Target, a Uma2 family endonuclease from Chloroflexota (possibly a single domain of it): MVTARTRRKFTYEDYRNTPDDVRYELLDGELVLVPAPNMFHQTTSKKLFWKLESLEELGLGLVFCAPTDVVFSDTDTLQPDIVFVSAERAHIITEQNIHGAPDLVIEILSPSTAGRDRTFKRTLYERHGVKEYWMVDPDARNITVLILGENGYELAGIYGEGQTLTSPTLPGFRLSLDEVF

Starting design, a 75-residue minibinder: RITKRELAAAIAEASRALSSRRMRKAFLLAGFPFAGGGTPESYRETLRRFRPSPRDARAAEEALRLFVRLKRRLR

The two are predicted to dock like this:
Amino acid sequence: MVTARTRRKFTYEDYRNTPDDVRYELLDGELVLVPAPNMFHQTTSKKLFWKLESLEELGLGLVFCAPTDVVFSDTDTLQPDIVFVSAERAHIITEQNIHGAPDLVIEILSPSTAGRDRTFKRTLYERHGVKEYWMVDPDARNITVLILGENGYELAGIYGEGQTLTSPTLPGFRLSLDEVF
Amino acid sequence: RITKRELAAAIAEASRALSSRRMRKAFLLAGFPFAGGGTPESYRETLRRFRPSPRDARAAEEALRLFVRLKRRLR
């Protein structure tokens, strides 16, 4: 990190100009390197993505996976593992990115995601109004579901082996955790 | 009279006429914004970027005519 006293925050324009061979996220004006996901993370992401993609045929919205830029502000651009944008909010999807808060964000934890990063991203999604946020833990084999209430994120449920996840954002969607892990 | 959700569902149903999963997703990318505040022109522009076959382009244009009629019934 460059000296903090006078360092300006990086913007989306700076983010767009990062080298092609390195993935970054822009978190509160700081360019943060995104490590490559391991194969277990990729497998979990694929299973979840395929389960969620059926929602498009029901007319509920559109599902995207990383790498997809989600531009929350000039200083916050993230690449969540999976995002869902409802049909009524599909206008935020541009040719290059998603410009605004998706209705659902899913992050799949990896050994390289320190607790600070997890807490910081949760705060960031909360601040930008992401209505539902899933923390998927492949090691613990569970999914923690947070829903945005009047006073910030509230725990909607923690789902593990043998349980079926439901989502207020995704009416009629049911996900057996045995099919994810 | 119909709701935006019903229009979105009609758009999703119409997507089944497209020849591939890629074209169905492109169709939804064009169609869902139309159900909100989008225009026929933006719908056509979006789909054109995916270079649909003549068959898929015809299906998408016929669907647009239906969506225009349905959108007039939104209240």

The site centers on a target strand, Gly61 to Phe64, flanked by an acidic helix carrying Glu53, Glu56 and Glu57 and by the stretch from Ala87 to Glu95. The binder's second helix lies across it, with the first and third helices touching the edges.

All structures and binding outcomes here come from computation, not measurement. Each variant is built on, and compared with, the best design so far, called the reference. Changed residues are always the binder's, and the residues they touch are the target's.

## Variant 1

The first change is Phe32 to Trp, in the second helix, where the ring rests against the target's Gly59, Gly61, Leu62 and Ala87. Predicted binding is greatly reduced. No reliable complex emerges, perhaps because the double ring is too bulky for this spot.

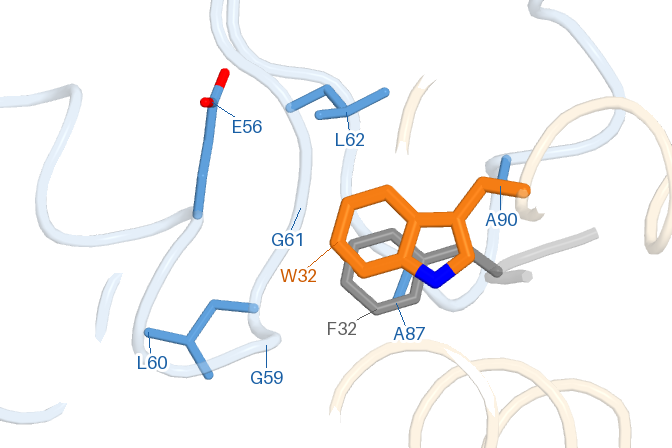
Phe32 to Trp near the target's Gly59, Gly61, Leu62 and Ala87, with the old side chain gray, the new one orange and target residues blue. Dashes in these pictures mark polar contacts in a single prediction; the text goes by what most predictions agree on, which may be fewer bonds.

## Variant 2

Ala9 to Trp and Ala12 to Tyr come together in the first helix. Ala9 grazes Leu58 and Gly59, while Ala12 sits against Glu57. The pair is computed to be highly unfavorable. The binder's placement becomes uncertain, and either large ring could be crowding the target.

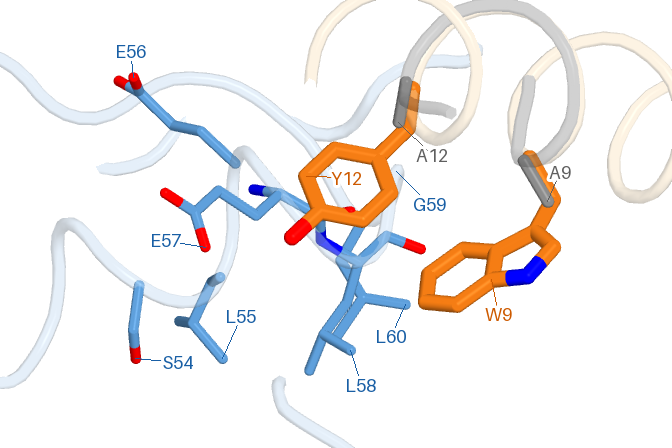
Ala9 to Trp and Ala12 to Tyr, overlaid on the reference pose near the target's Glu57, Leu58 and Gly59.

## Variant 3

Phe32 to Met replaces the ring lying over Gly59, Gly61, Leu62 and Ala87. Predicted affinity is far lower, with no dependable binding mode. Glycines leave the target's backbone exposed, and a flexible chain probably covers it less well than a flat ring.

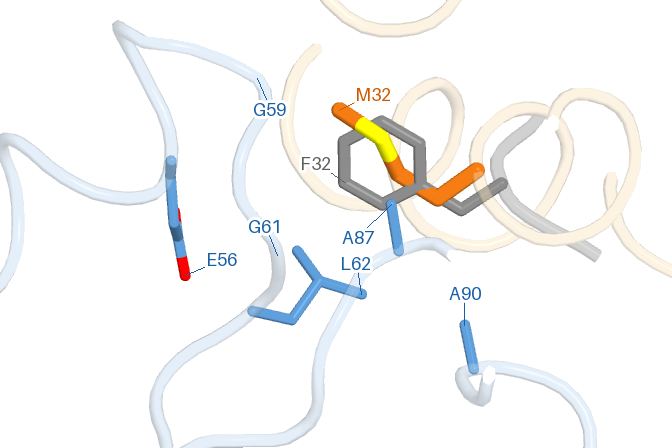
Phe32 to Met beside the target's Gly59, Gly61, Leu62 and Ala87.

## Variant 4

Lys25 to Arg alters a second-helix residue that forms a salt bridge with Glu56, hydrogen-bonds to the Val63 backbone and lies against Glu56, Leu62 and Phe64. The change is expected to hurt binding. Arginine keeps both polar links but loses the packing, so charge alone seems insufficient.

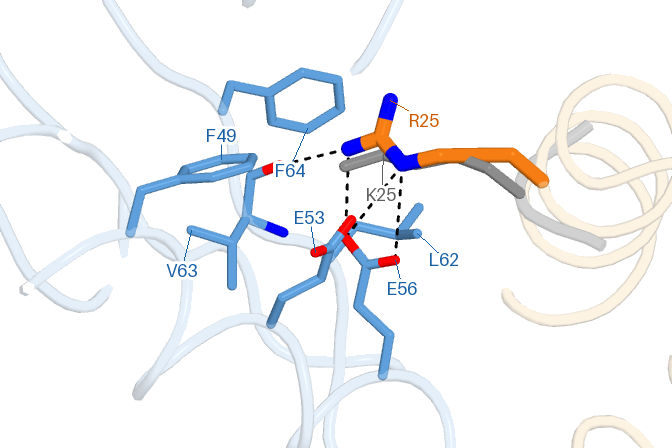
Lys25 to Arg among the target's Glu56, Leu62, Val63 and Phe64.

## Variant 5

Arg21 to Gly is paired with Leu28 to Asp in the second helix. Arg21 forms a salt bridge with Glu53, and Leu28 contacts Glu56 and Leu62. Together they are predicted to diminish binding sharply, and no clear docking position remains. Glycine cannot form the bridge, and aspartate brings negative charge near Glu56; either could be responsible.

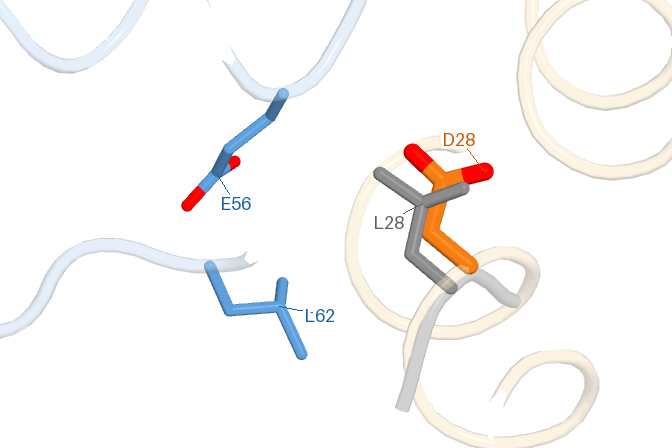
Leu28 to Asp, overlaid on the reference pose beside the target's Glu56 and Leu62.

## Variant 6

Phe32 to Tyr adds a hydroxyl to the ring covering Gly59, Gly61, Leu62 and Ala87. Predicted binding is improved, and this becomes the reference. Tyrosine keeps those contacts and hydrogen-bonds to the backbone of Glu56 and Gly59, which may explain the gain.

Elsewhere, the binder's Arg24 forms a salt bridge with Glu57, its Ala12 reaches Leu58 and its Leu28 reaches Glu57. Its Lys25 leaves Phe64, and its Leu29 leaves Ile93.

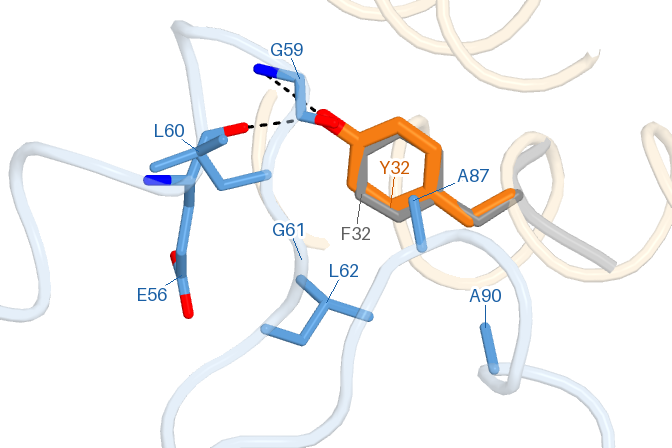
Phe32 to Tyr with the target's Glu56, Gly59, Gly61, Leu62 and Ala87.

## Variant 7

Lys25 to Arg is now made alongside Tyr32. Here lysine lies against Glu56 and Leu62, with its salt bridge and backbone hydrogen bond intact. Predicted affinity is lower. Arginine holds Glu56 and Val63 but gives up Leu62, and the binder's Ala12 loses Leu58. The broader tip may fit less snugly.

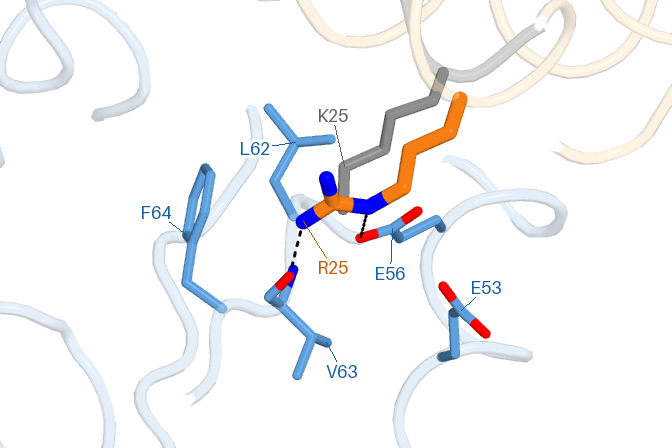
Lys25 to Arg near the target's Glu56, Leu62 and Val63.

## Variant 8

Arg49 to Asn changes the third-helix residue that leans on Glu95 and forms a salt bridge with it. This is expected to hurt binding badly. The complex cannot be modelled with confidence, plausibly because short, neutral asparagine cannot replace that charge pair.

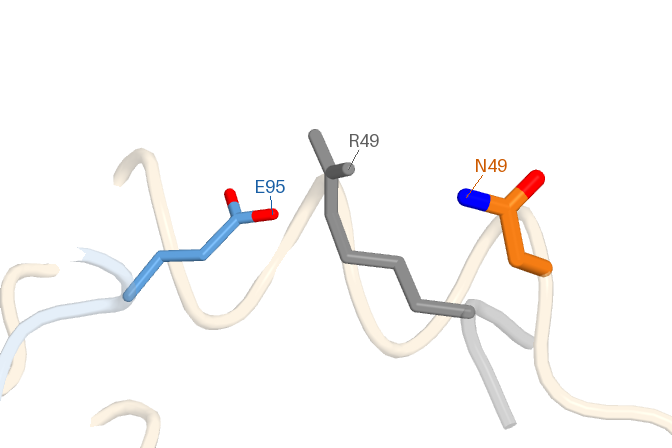
Arg49 to Asn, overlaid on the reference pose by the target's Glu95.

## Variant 9

Ser15 to Tyr enlarges a first-helix residue that only brushes Glu57. Predicted binding is severely reduced, and the binder finds no well-defined position. There may be too little room for a ring against the acidic helix.

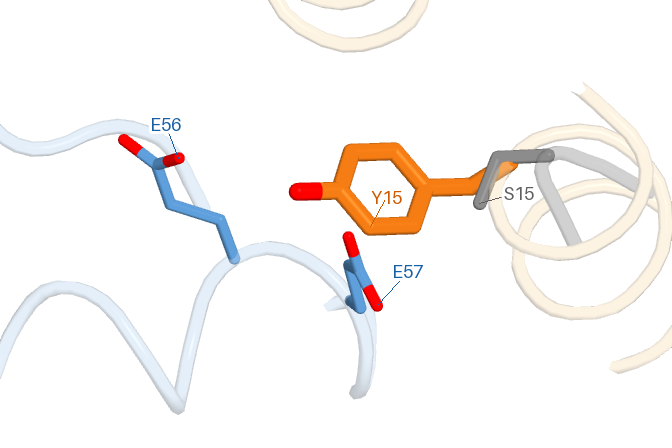
Ser15 to Tyr, overlaid on the reference pose near the target's Glu56 and Glu57.

## Variant 10

Arg16 to Glu accompanies Tyr32 to Arg. Arg16, in the first helix, skims Glu57; Tyr32 covers the glycine patch and bonds to the target's backbone. The combination is computed to be strongly unfavorable and yields no trustworthy complex. Repulsion from Glu57, loss of the ring, or both could be the cause.

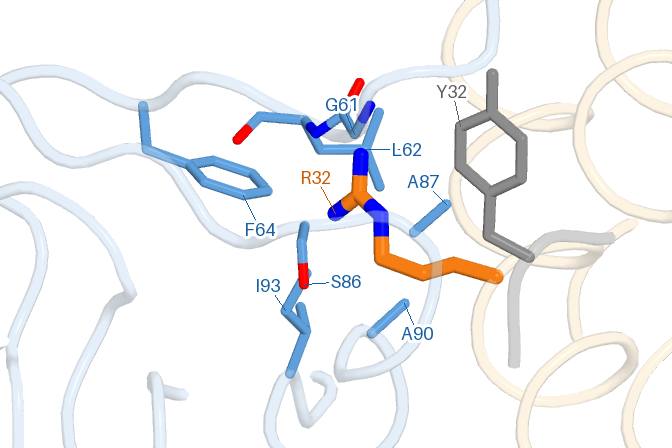
Tyr32 to Arg, overlaid on the reference pose near the target's Gly61, Leu62 and Ala87.

## Variant 11

Met23 to Ala, in the second helix, comes with Gly36 to Phe, in the loop after it. Neither original residue has a lasting target contact. The pair is predicted to boost binding, and both changes are carried forward.

Phe36 settles against Ala87 and Glu88, while Ala23 stays off the interface. The added contact surface is a plausible reason, although neither change is tested alone. The binder's Lys25 regains Phe64 and its Leu29 trades Phe64 for Ile93, while its Ala12 loses Leu58 and its Leu28 loses Glu57.

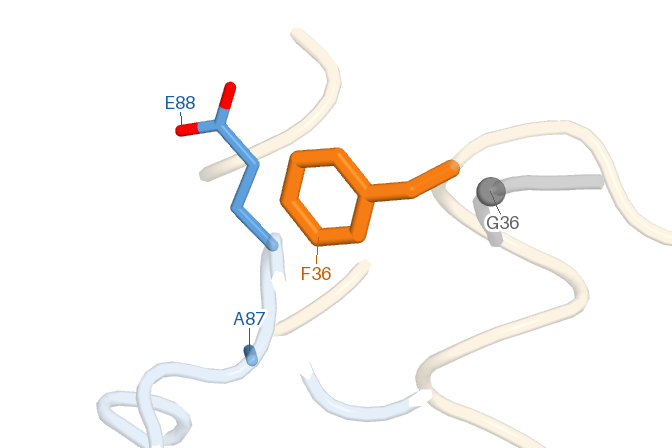
Gly36 to Phe beside the target's Ala87 and Glu88.

## Variant 12

Leu28 to Tyr is combined with Tyr32 to Trp. Leu28 touches Glu56 and Leu62; Tyr32 now bonds to the Glu56 backbone and covers Gly59, Gly61, Leu62, Ala87 and Ala90. Predicted affinity is much lower, with no credible placement. Crowding is likely, as with Trp32 earlier, but the effect of Tyr28 cannot be separated.

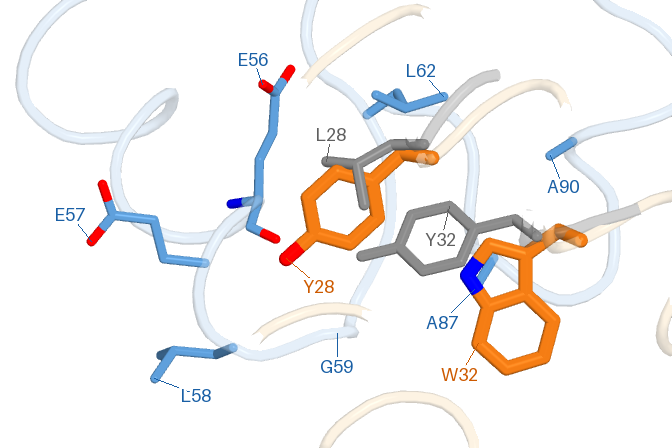
Leu28 to Tyr and Tyr32 to Trp, overlaid on the reference pose near the target's Glu56, Gly59 and Leu62.

## Variant 13

Leu28 to Ile moves the branch point of the side chain touching Glu56 and Leu62. Predicted binding is greatly reduced. Isoleucine retains only Leu62, and the binder's Lys25 loses a salt bridge to Glu53 and its packing against Glu56. New contacts appear from the binder's Arg5 to Leu60 and its Phe50 to Glu95. Branching next to the backbone may disturb the central fit.

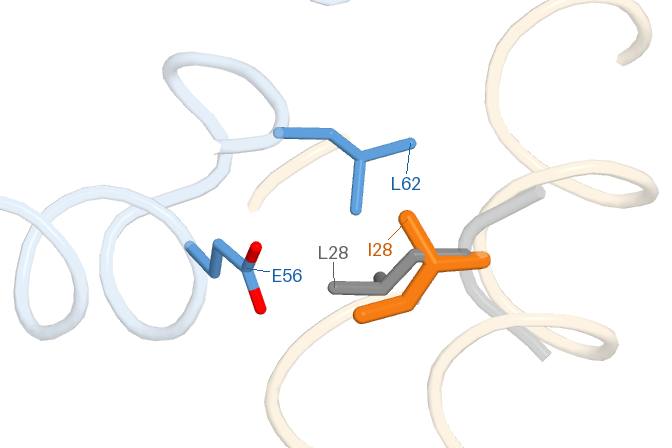
Leu28 to Ile next to the target's Glu56 and Leu62.

## Variant 14

Tyr32 to Phe removes the hydroxyl bonded to the Glu56 backbone, from a ring covering Gly59, Gly61, Leu62, Ala87 and Ala90. Predicted affinity is higher, making this the reference. Phenylalanine keeps all the packing and loses the hydrogen bond. The contacts do not explain the gain, but the preference seems to depend on context, since Ala23 and Phe36 are now present.

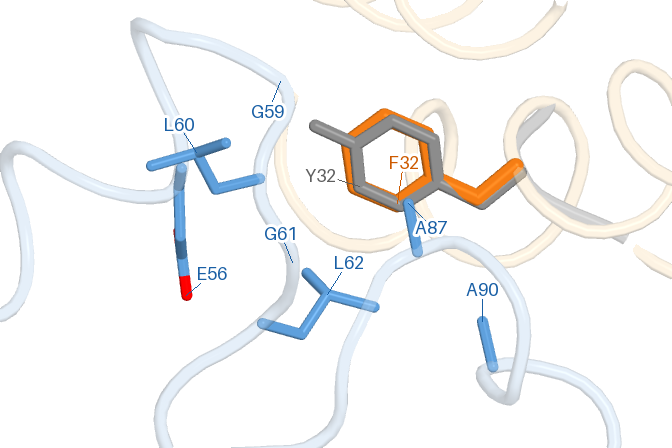
Tyr32 to Phe with the target's Glu56, Gly59, Gly61, Leu62, Ala87 and Ala90.

## Variant 15

Lys25 to Arg is made on this reference, where lysine packs against Glu56, Leu62 and Phe64 and has polar links to Glu56 and Val63. The change is computed to be unfavorable. Arginine preserves the polar links and Phe64 but no longer packs against Glu56 or Leu62. Leu62 is lost in all three arginine variants here, suggesting that lysine's slimmer shape fits better.

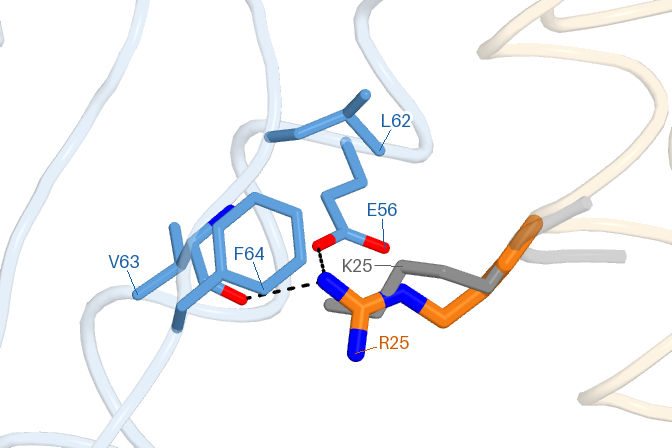
Lys25 to Arg amid the target's Glu56, Leu62, Val63 and Phe64.

## Variant 16

Ala26 to Arg lengthens a second-helix residue with no consistent target contact. Predicted binding is essentially unchanged, so Ala26 stays. Arginine finds no partner either, probably leaving its charge with little to do.

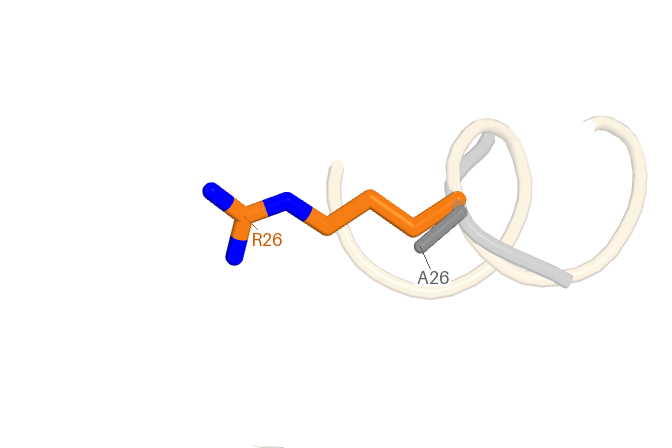
Ala26 to Arg, with no target residue close enough to draw.

## Variant 17

Pro33 to Lys changes the end of the second helix, where proline touches Ala90. The change is expected to help binding and is kept. Lysine lies along Ala90 and His91 and hydrogen-bonds to the Ile93 backbone, although the binder's Phe32 loses Ala90. Its longer reach and ability to donate a hydrogen bond probably account for the gain.

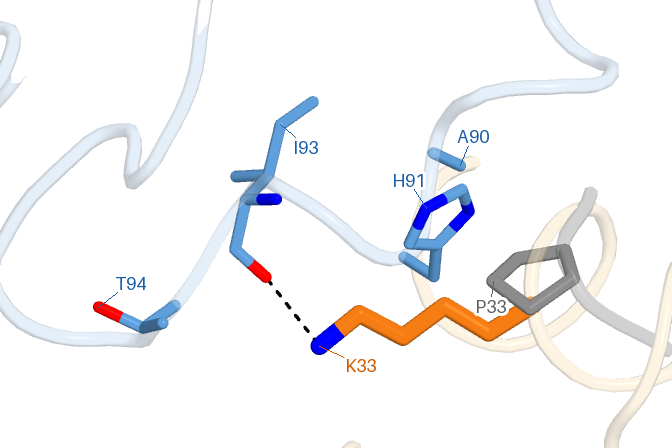
Pro33 to Lys beside the target's Ala90, His91 and Ile93.

## What the target asks of a binder

Variant 17 is the best design overall: RITKRELAAAIAEASRALSSRRARKAFLLAGFKFAFGGTPESYRETLRRFRPSPRDARAAEEALRLFVRLKRRLR

It differs from the start by Met23 to Ala, Pro33 to Lys and Gly36 to Phe. Its predicted binding is greatly improved, and its interface is modelled with confidence.

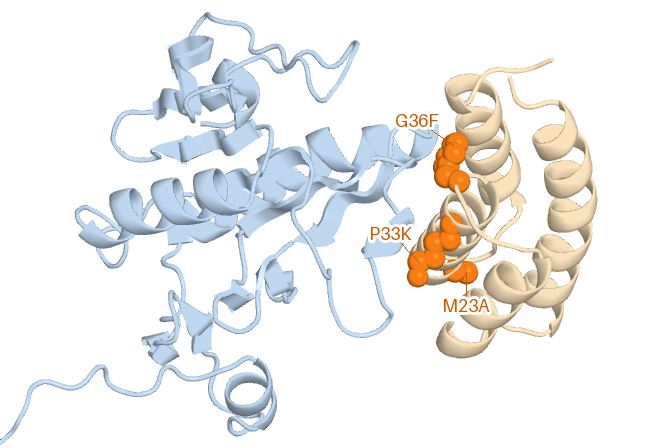
The final complex, with the target pale blue, the binder pale orange and side chains that differ from the start as orange spheres.

The predictions favor an interface carried by the binder's second helix. Position 25 suits lysine, which ends up pairing with the target's Glu53 and Glu56, bonding to the Val63 backbone and touching Phe64. The binder's Leu28 and Leu29 supply nonpolar cover for the target's Leu62. Position 32 calls for a six-membered aromatic ring over Gly59 and Gly61, with phenylalanine preferred in the later context.

At the rim, the predictions favor lysine at 33, reaching His91 and the Ile93 backbone, and phenylalanine at 36, against Ala87 and Glu88, though the latter is tested only with Ala23. The binder's Lys4 and Arg5 touch Glu88 and Leu60. Arg49 appears worth keeping, even though its bridge to Glu95 is not among the final contacts.

The predictions disfavor arginine at 25, isoleucine at 28, tryptophan or methionine at 32, asparagine at 49 and tyrosine at 15. Paired changes also suggest avoiding large rings at 9 and 12 and negative charge facing the target's acidic helix.